The starting design is a 76-residue minibinder that lays two helices against the strands and neighbouring loops of a PilZ domain-containing protein from Betaproteobacteria. Every verdict on binding here comes from computation rather than measurement, as does every structure.

Target sequence: MVNYNKDIPAKMMALQLKDPTLLYNCYMPFLEHGGLFVPTEDVFSLGEDILLAVEIADYPKRFLPTKVVWINPARTSAHRPKGVGLAFSEHESCLQAKTLIEGELGPKLRSDRVTFTL

Starting binder sequence: NNLRAFKVSLPDILSARKLSDIINFLRFYAQMYKGDVELRPKEVDGGYRLSFEIEVPSEREMGTVLRAIQFLIEQN

On the binder's first helix, Arg17 forms a salt bridge with target Glu55, and Asp21 with target Lys61. Further along, Phe25 and Phe28 meet a largely hydrophobic patch around target Phe63. On the second helix, Phe71 and Leu72 gather around target Met12, while Thr64 rests on target Pro9. Each variant is made from, and compared with, the best design so far, called the template.

## Variant 1: positions 21 and 72

Tryptophan goes in place of Asp21, the partner of target Lys61, and tyrosine in place of Leu72, which touches target Met12 and Phe63. The pair is expected to hurt badly, and no reliable complex emerges. The larger rings may crowd the interface, though neither can be blamed alone.

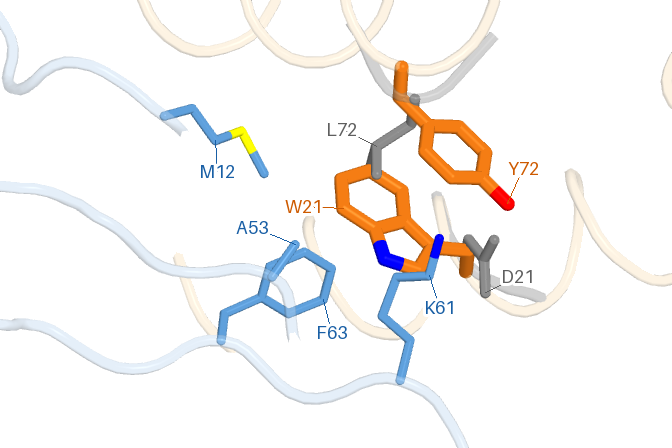
Tryptophan 21 and tyrosine 72 overlaid on the starting pose near target Met12, Lys61 and Phe63, with old side chains gray, new ones orange and target residues blue. Here and below, any dashes link polar atoms that lie close in one sampled model; the discussion ignores those that don't recur across predictions.

## Variant 2: position 68

Phenylalanine stands in place of Ala68, which only grazes target Met12. This swap is expected to help, and it enters the template. The ring reaches target Ala10, Lys11, Met12 and Leu51, probably filling space that a methyl group leaves empty. Next door, binder Arg67 gains a hydrogen bond to the backbone of target Ala10.

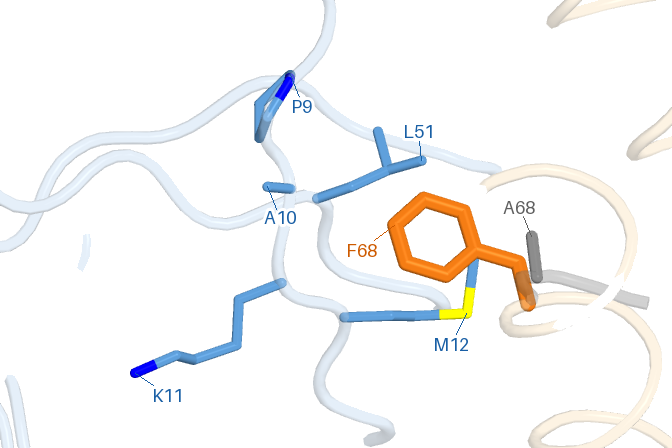
Phenylalanine in place of Ala68, with target Ala10, Lys11, Met12 and Leu51.

## Variant 3: position 71

Methionine is put in place of Phe71, whose ring lies along target Met12, Met13 and Ala14. The change is expected to hurt and is dropped. Methionine holds only target Met12, and binder Gln75 loses touch with target Ala14. A flat ring seems to cover this strand better than a flexible chain.

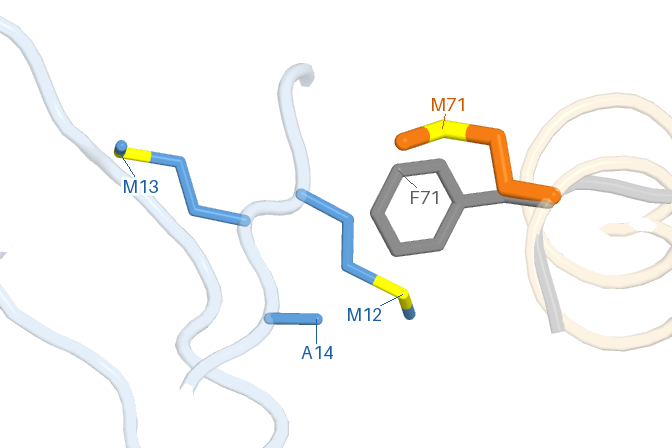
Methionine in place of Phe71, beside target Met12, Met13 and Ala14.

## Variant 4: positions 24 and 28

This variant has isoleucine in place of Asn24, which brushes target Pro60, Lys61 and Phe63, and arginine in place of Phe28, which sits among target Leu51, Phe63, Pro65 and His91. Together they are expected to hurt severely. The binder cannot be placed with confidence. A charge in a hydrophobic patch is a plausible cause, but the isoleucine may contribute.

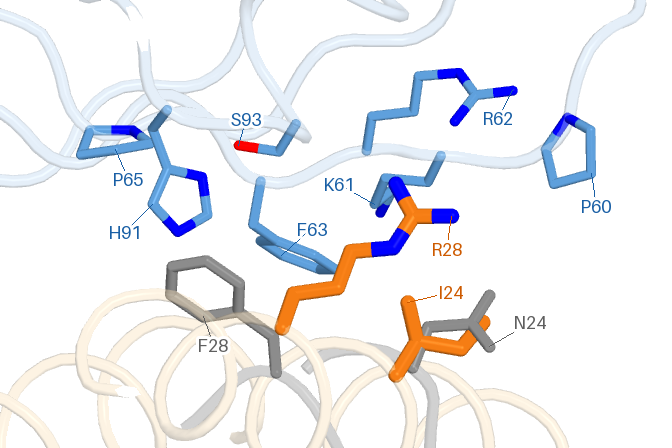
Arginine 28 and isoleucine 24, with target Lys61, Phe63, Pro65 and His91.

## Variant 5: positions 28 and 68

Glycine in place of Phe28 accompanies alanine in place of Phe68. Both old rings touch target Leu51, the first also meeting target Phe63 and the second target Met12. The combination is expected to hurt greatly, leaving no convincing bound arrangement. Lost hydrophobic burial is the likely reason, and glycine may also loosen the helix.

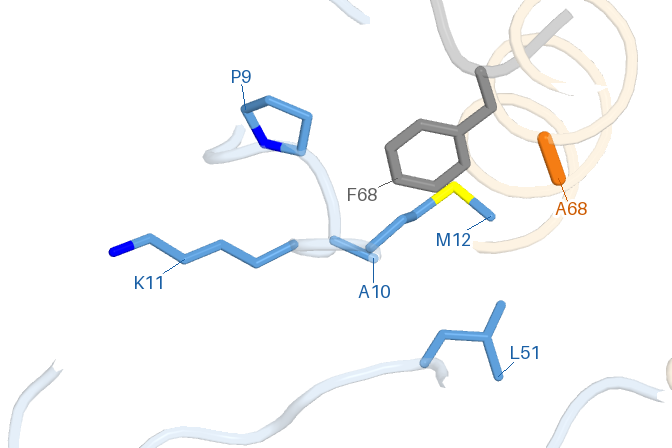
Alanine in place of Phe68, near target Ala10, Met12 and Leu51.

## Variant 6: position 21

Tyrosine comes in place of Asp21, which pairs with target Lys61. It is expected to hurt, so aspartate stays. The ring lies against target Ala53, Lys61 and Phe63, but the salt bridge is gone, as is that between binder Arg17 and target Glu55. The added packing apparently fails to repay those losses.

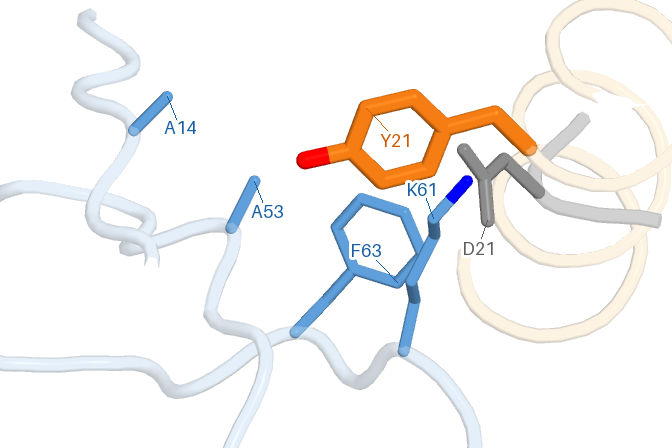
Tyrosine in place of Asp21, with target Ala53, Lys61 and Phe63.

## Variant 7: position 32

Here tyrosine sits in place of Met32, which touches target Ile8 and His91. Expected to help, the swap is carried forward. Tyrosine keeps those contacts, adds target Lys6 and Asp7, and hydrogen-bonds to the backbone of that lysine. A ring with a polar tip probably suits a loop offering both side chains and open backbone.

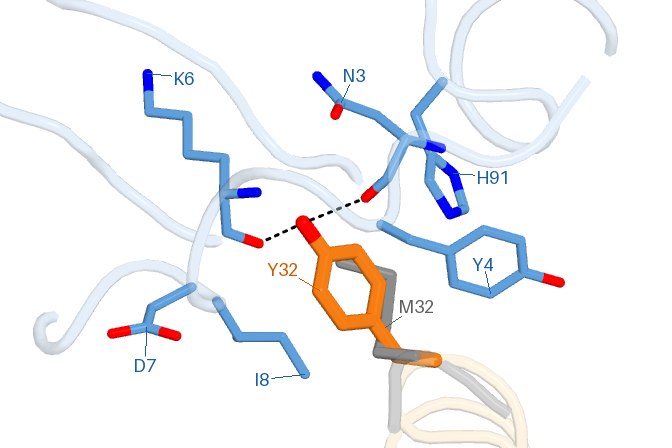
Tyrosine in place of Met32, among target Lys6, Asp7, Ile8 and His91.

## Variant 8: positions 32 and 68

Glutamine goes in place of Tyr32, which lies along target Lys6 to Ile8, and tyrosine in place of Phe68, which contacts target Ala10 to Met12 and Leu51. These swaps are expected to hurt a great deal. No trustworthy pose remains to explain why, but glutamine offers less packing surface, and the new hydroxyl may be buried without a partner.

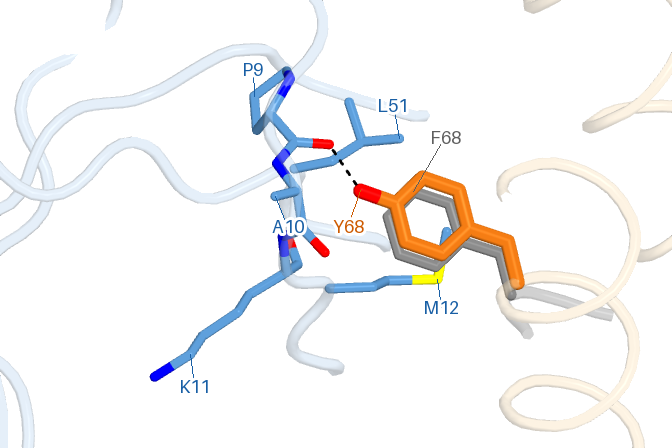
Tyrosine in place of Phe68, near target Ala10, Met12 and Leu51.

## Variant 9: positions 25 and 75

Leucine stands in place of Phe25, which touches target Met12 and Phe63, and glutamate in place of Gln75, a loop residue resting on target Ala14. The pair is expected to help greatly, and both join the template. Leucine keeps only target Phe63, while glutamate hydrogen-bonds to target Gln16 and takes over from binder Asp21 the salt bridge to target Lys61. Binder Asn24 also gains a hydrogen bond to that lysine's backbone. This polar network may explain the gain, although the swaps are not separated here.

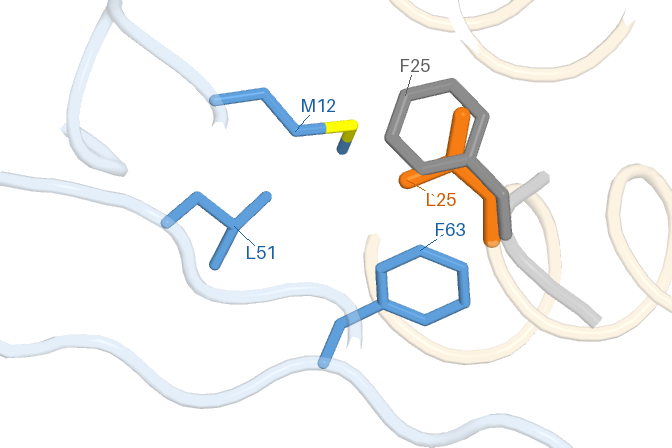
Leucine in place of Phe25, with target Met12, Leu51 and Phe63.

## Variant 10: positions 21 and 25

Leucine in place of Asp21, which touches target Lys61 and lies near the like charge of target Glu55, is combined with valine in place of Leu25, which rests on target Phe63. This is expected to hurt sharply, and the binder's placement becomes uncertain. Valine is shorter and less suited to a helix, while leucine may fit poorly among charged neighbours.

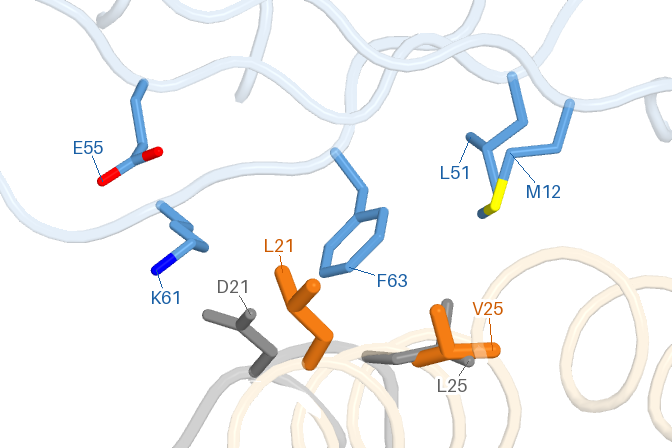
Valine 25 and leucine 21, near target Glu55, Lys61 and Phe63.

## Variant 11: positions 17 and 61

Lysine goes in place of Arg17, which pairs with target Glu55 but sits near target Lys18, and isoleucine in place of binder Glu61, which lies near target Asp7. The swaps are expected to help, and both are kept. Lysine preserves the salt bridge, now near target Lys61 instead of Lys18. Isoleucine makes no lasting contact, but binder Arg60 gains a salt bridge to target Asp7. Relief of repulsion between the acids may be part of the benefit.

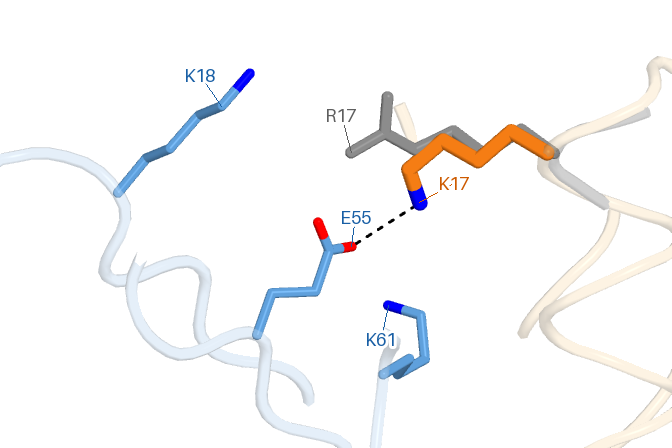
Lysine in place of Arg17, with target Lys18, Glu55 and Lys61.

## Variant 12: position 25

Phenylalanine returns in place of Leu25, the neighbour of target Phe63. The reversal is expected to hurt, and leucine remains. Although the ring regains target Met12, binder Asn24 loses its hydrogen bond to the backbone of target Lys61. In this template, the extra bulk may shift the helix.

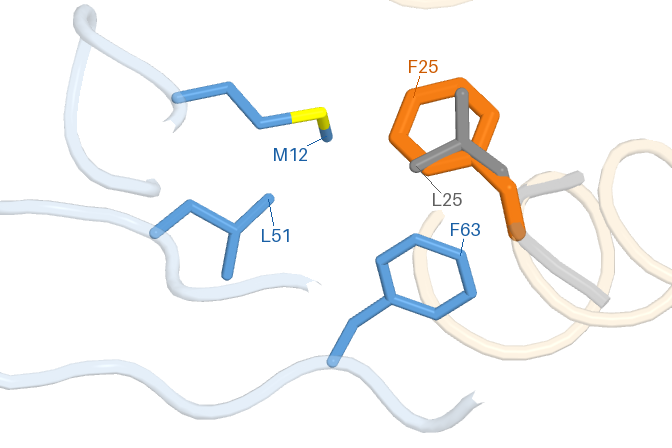
Phenylalanine in place of Leu25, beside target Met12, Leu51 and Phe63.

## Variant 13: positions 29 and 54

Leucine appears both in place of Tyr29, which touches target Ile8, and in place of Ile54, a strand residue with no stable target contact. The pair is expected to help and becomes part of the template. Leu29 still meets target Ile8, and Leu54 stays off the interface. Binder Phe28 now reaches target Ser93, and binder Tyr33 hydrogen-bonds to the backbone of target Ile8, suggesting an indirect improvement in fit.

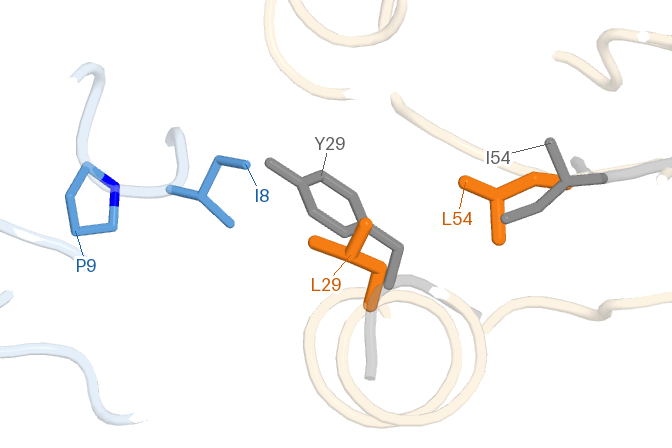
Leucines in place of Tyr29 and Ile54, with target Ile8 and Pro9.

## Variant 14: position 60

Lysine is put in place of Arg60, the salt-bridge partner of target Asp7. The swap is expected to make little difference, and the template keeps arginine. Lysine finds no steady partner, so this bridge probably contributes little.

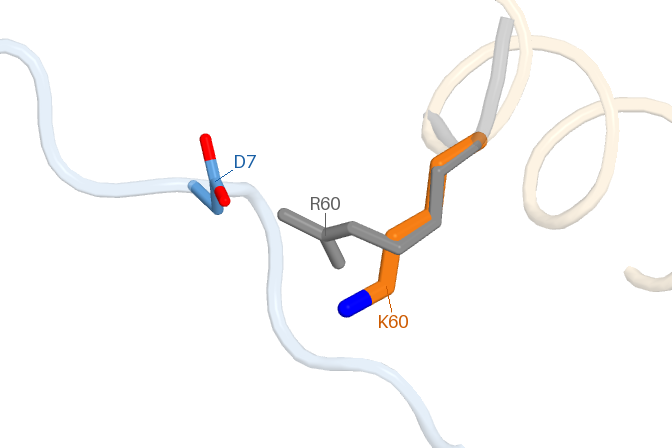
Lysine in place of Arg60, near target Asp7.

## Variant 15: position 45

Glutamate comes in place of Asp45, a loop residue without a persistent target contact. The expected effect is neutral, and the template stands. Glutamate likewise stays clear of the target and keeps the same charge. A new contact between binder Asn1 and target Asn5 brings no evident benefit.

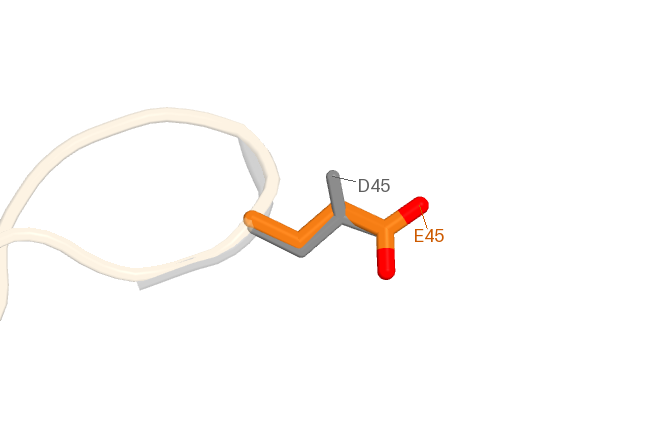
Glutamate in place of Asp45, with no target residue close enough to draw.

## Variant 16: positions 25 and 32

Tryptophan sits in place of Leu25, which touches target Phe63, and methionine in place of Tyr32, which now meets target Tyr4, Asp7, Ile8 and His91 and hydrogen-bonds to that aspartate's backbone. The swaps are expected to hurt, and neither is kept. Tryptophan spreads over target Ile8, Met12, Leu51 and Phe63, but methionine retains only target Ile8. That target residue also loses its contact with binder Leu29 and its hydrogen bond with binder Tyr33. A looser hold on the loop may outweigh the added packing.

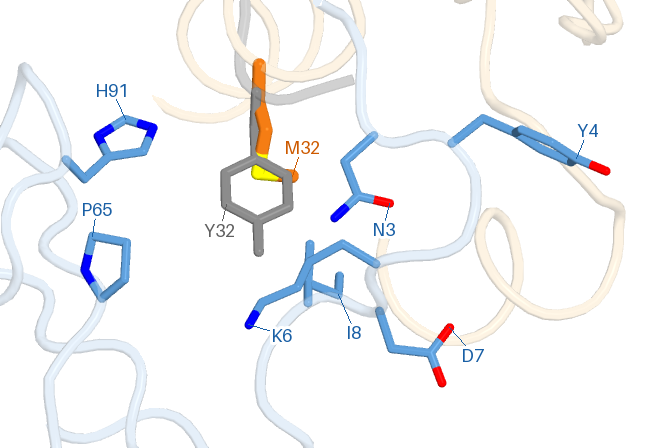
Methionine in place of Tyr32, among target Tyr4, Asp7, Ile8 and His91.

## Variant 17: position 25

Phenylalanine again goes in place of Leu25, still against target Phe63, in a template that now carries Leu29 and Leu54. This time it is expected neither to help nor to hurt, and leucine is retained. The ring adds target Met12 with no loss elsewhere, so its earlier cost seems to depend on the surrounding residues.

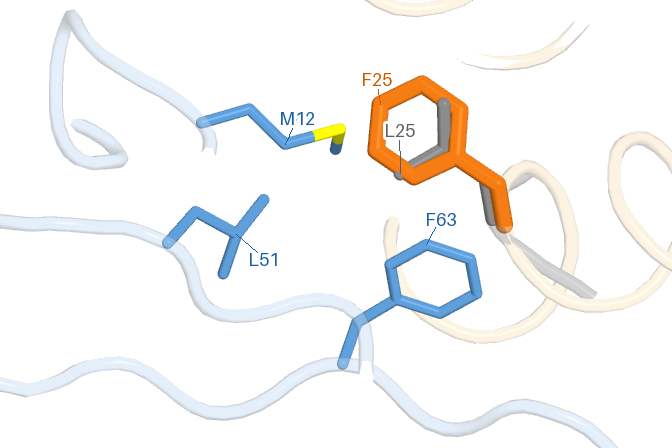
Phenylalanine in place of Leu25, with target Met12, Leu51 and Phe63.

## The best design and what the target favors

Variant 13 is the best of the series, with a confidently modelled interface and far better predicted binding than the start. It carries Lys17, Leu25, Leu29, Tyr32, Leu54, Ile61, Phe68 and Glu75.

Final binder sequence: NNLRAFKVSLPDILSAKKLSDIINLLRFLAQYYKGDVELRPKEVDGGYRLSFELEVPSERIMGTVLRFIQFLIEEN

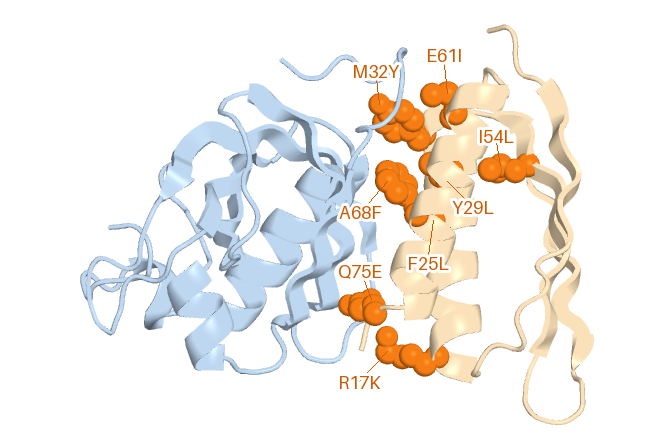
The final complex, with the target pale blue, the binder pale orange and side chains that differ from the start as orange spheres.

The predictions favor a hydrophobic centre, with binder Phe68 and Phe71 along the target strand around Met12, and binder Phe28 and Leu72 beside target Phe63. The case for the latter two rests on their contacts and on paired swaps. At binder position 25 leucine is enough, and phenylalanine is at best neutral.

Around that centre, they favor matched polar groups: binder Tyr32 against the target loop from Tyr4 to Ile8, and aspartate at binder position 21 beside target Lys61. Paired swaps also support Glu75 facing target Gln16 and Lys61, Lys17 facing target Glu55, an uncharged residue at binder position 61, and leucines at 29 and 54.

They disfavor trading the rings at binder positions 32 and 71 for methionine, or putting a large uncharged side chain at 21. Every variant that gives up Phe28 or Phe68 is expected to bind far worse, though each carries a second swap. Added bulk is favored where it appears to fill empty space while leaving nearby polar contacts intact.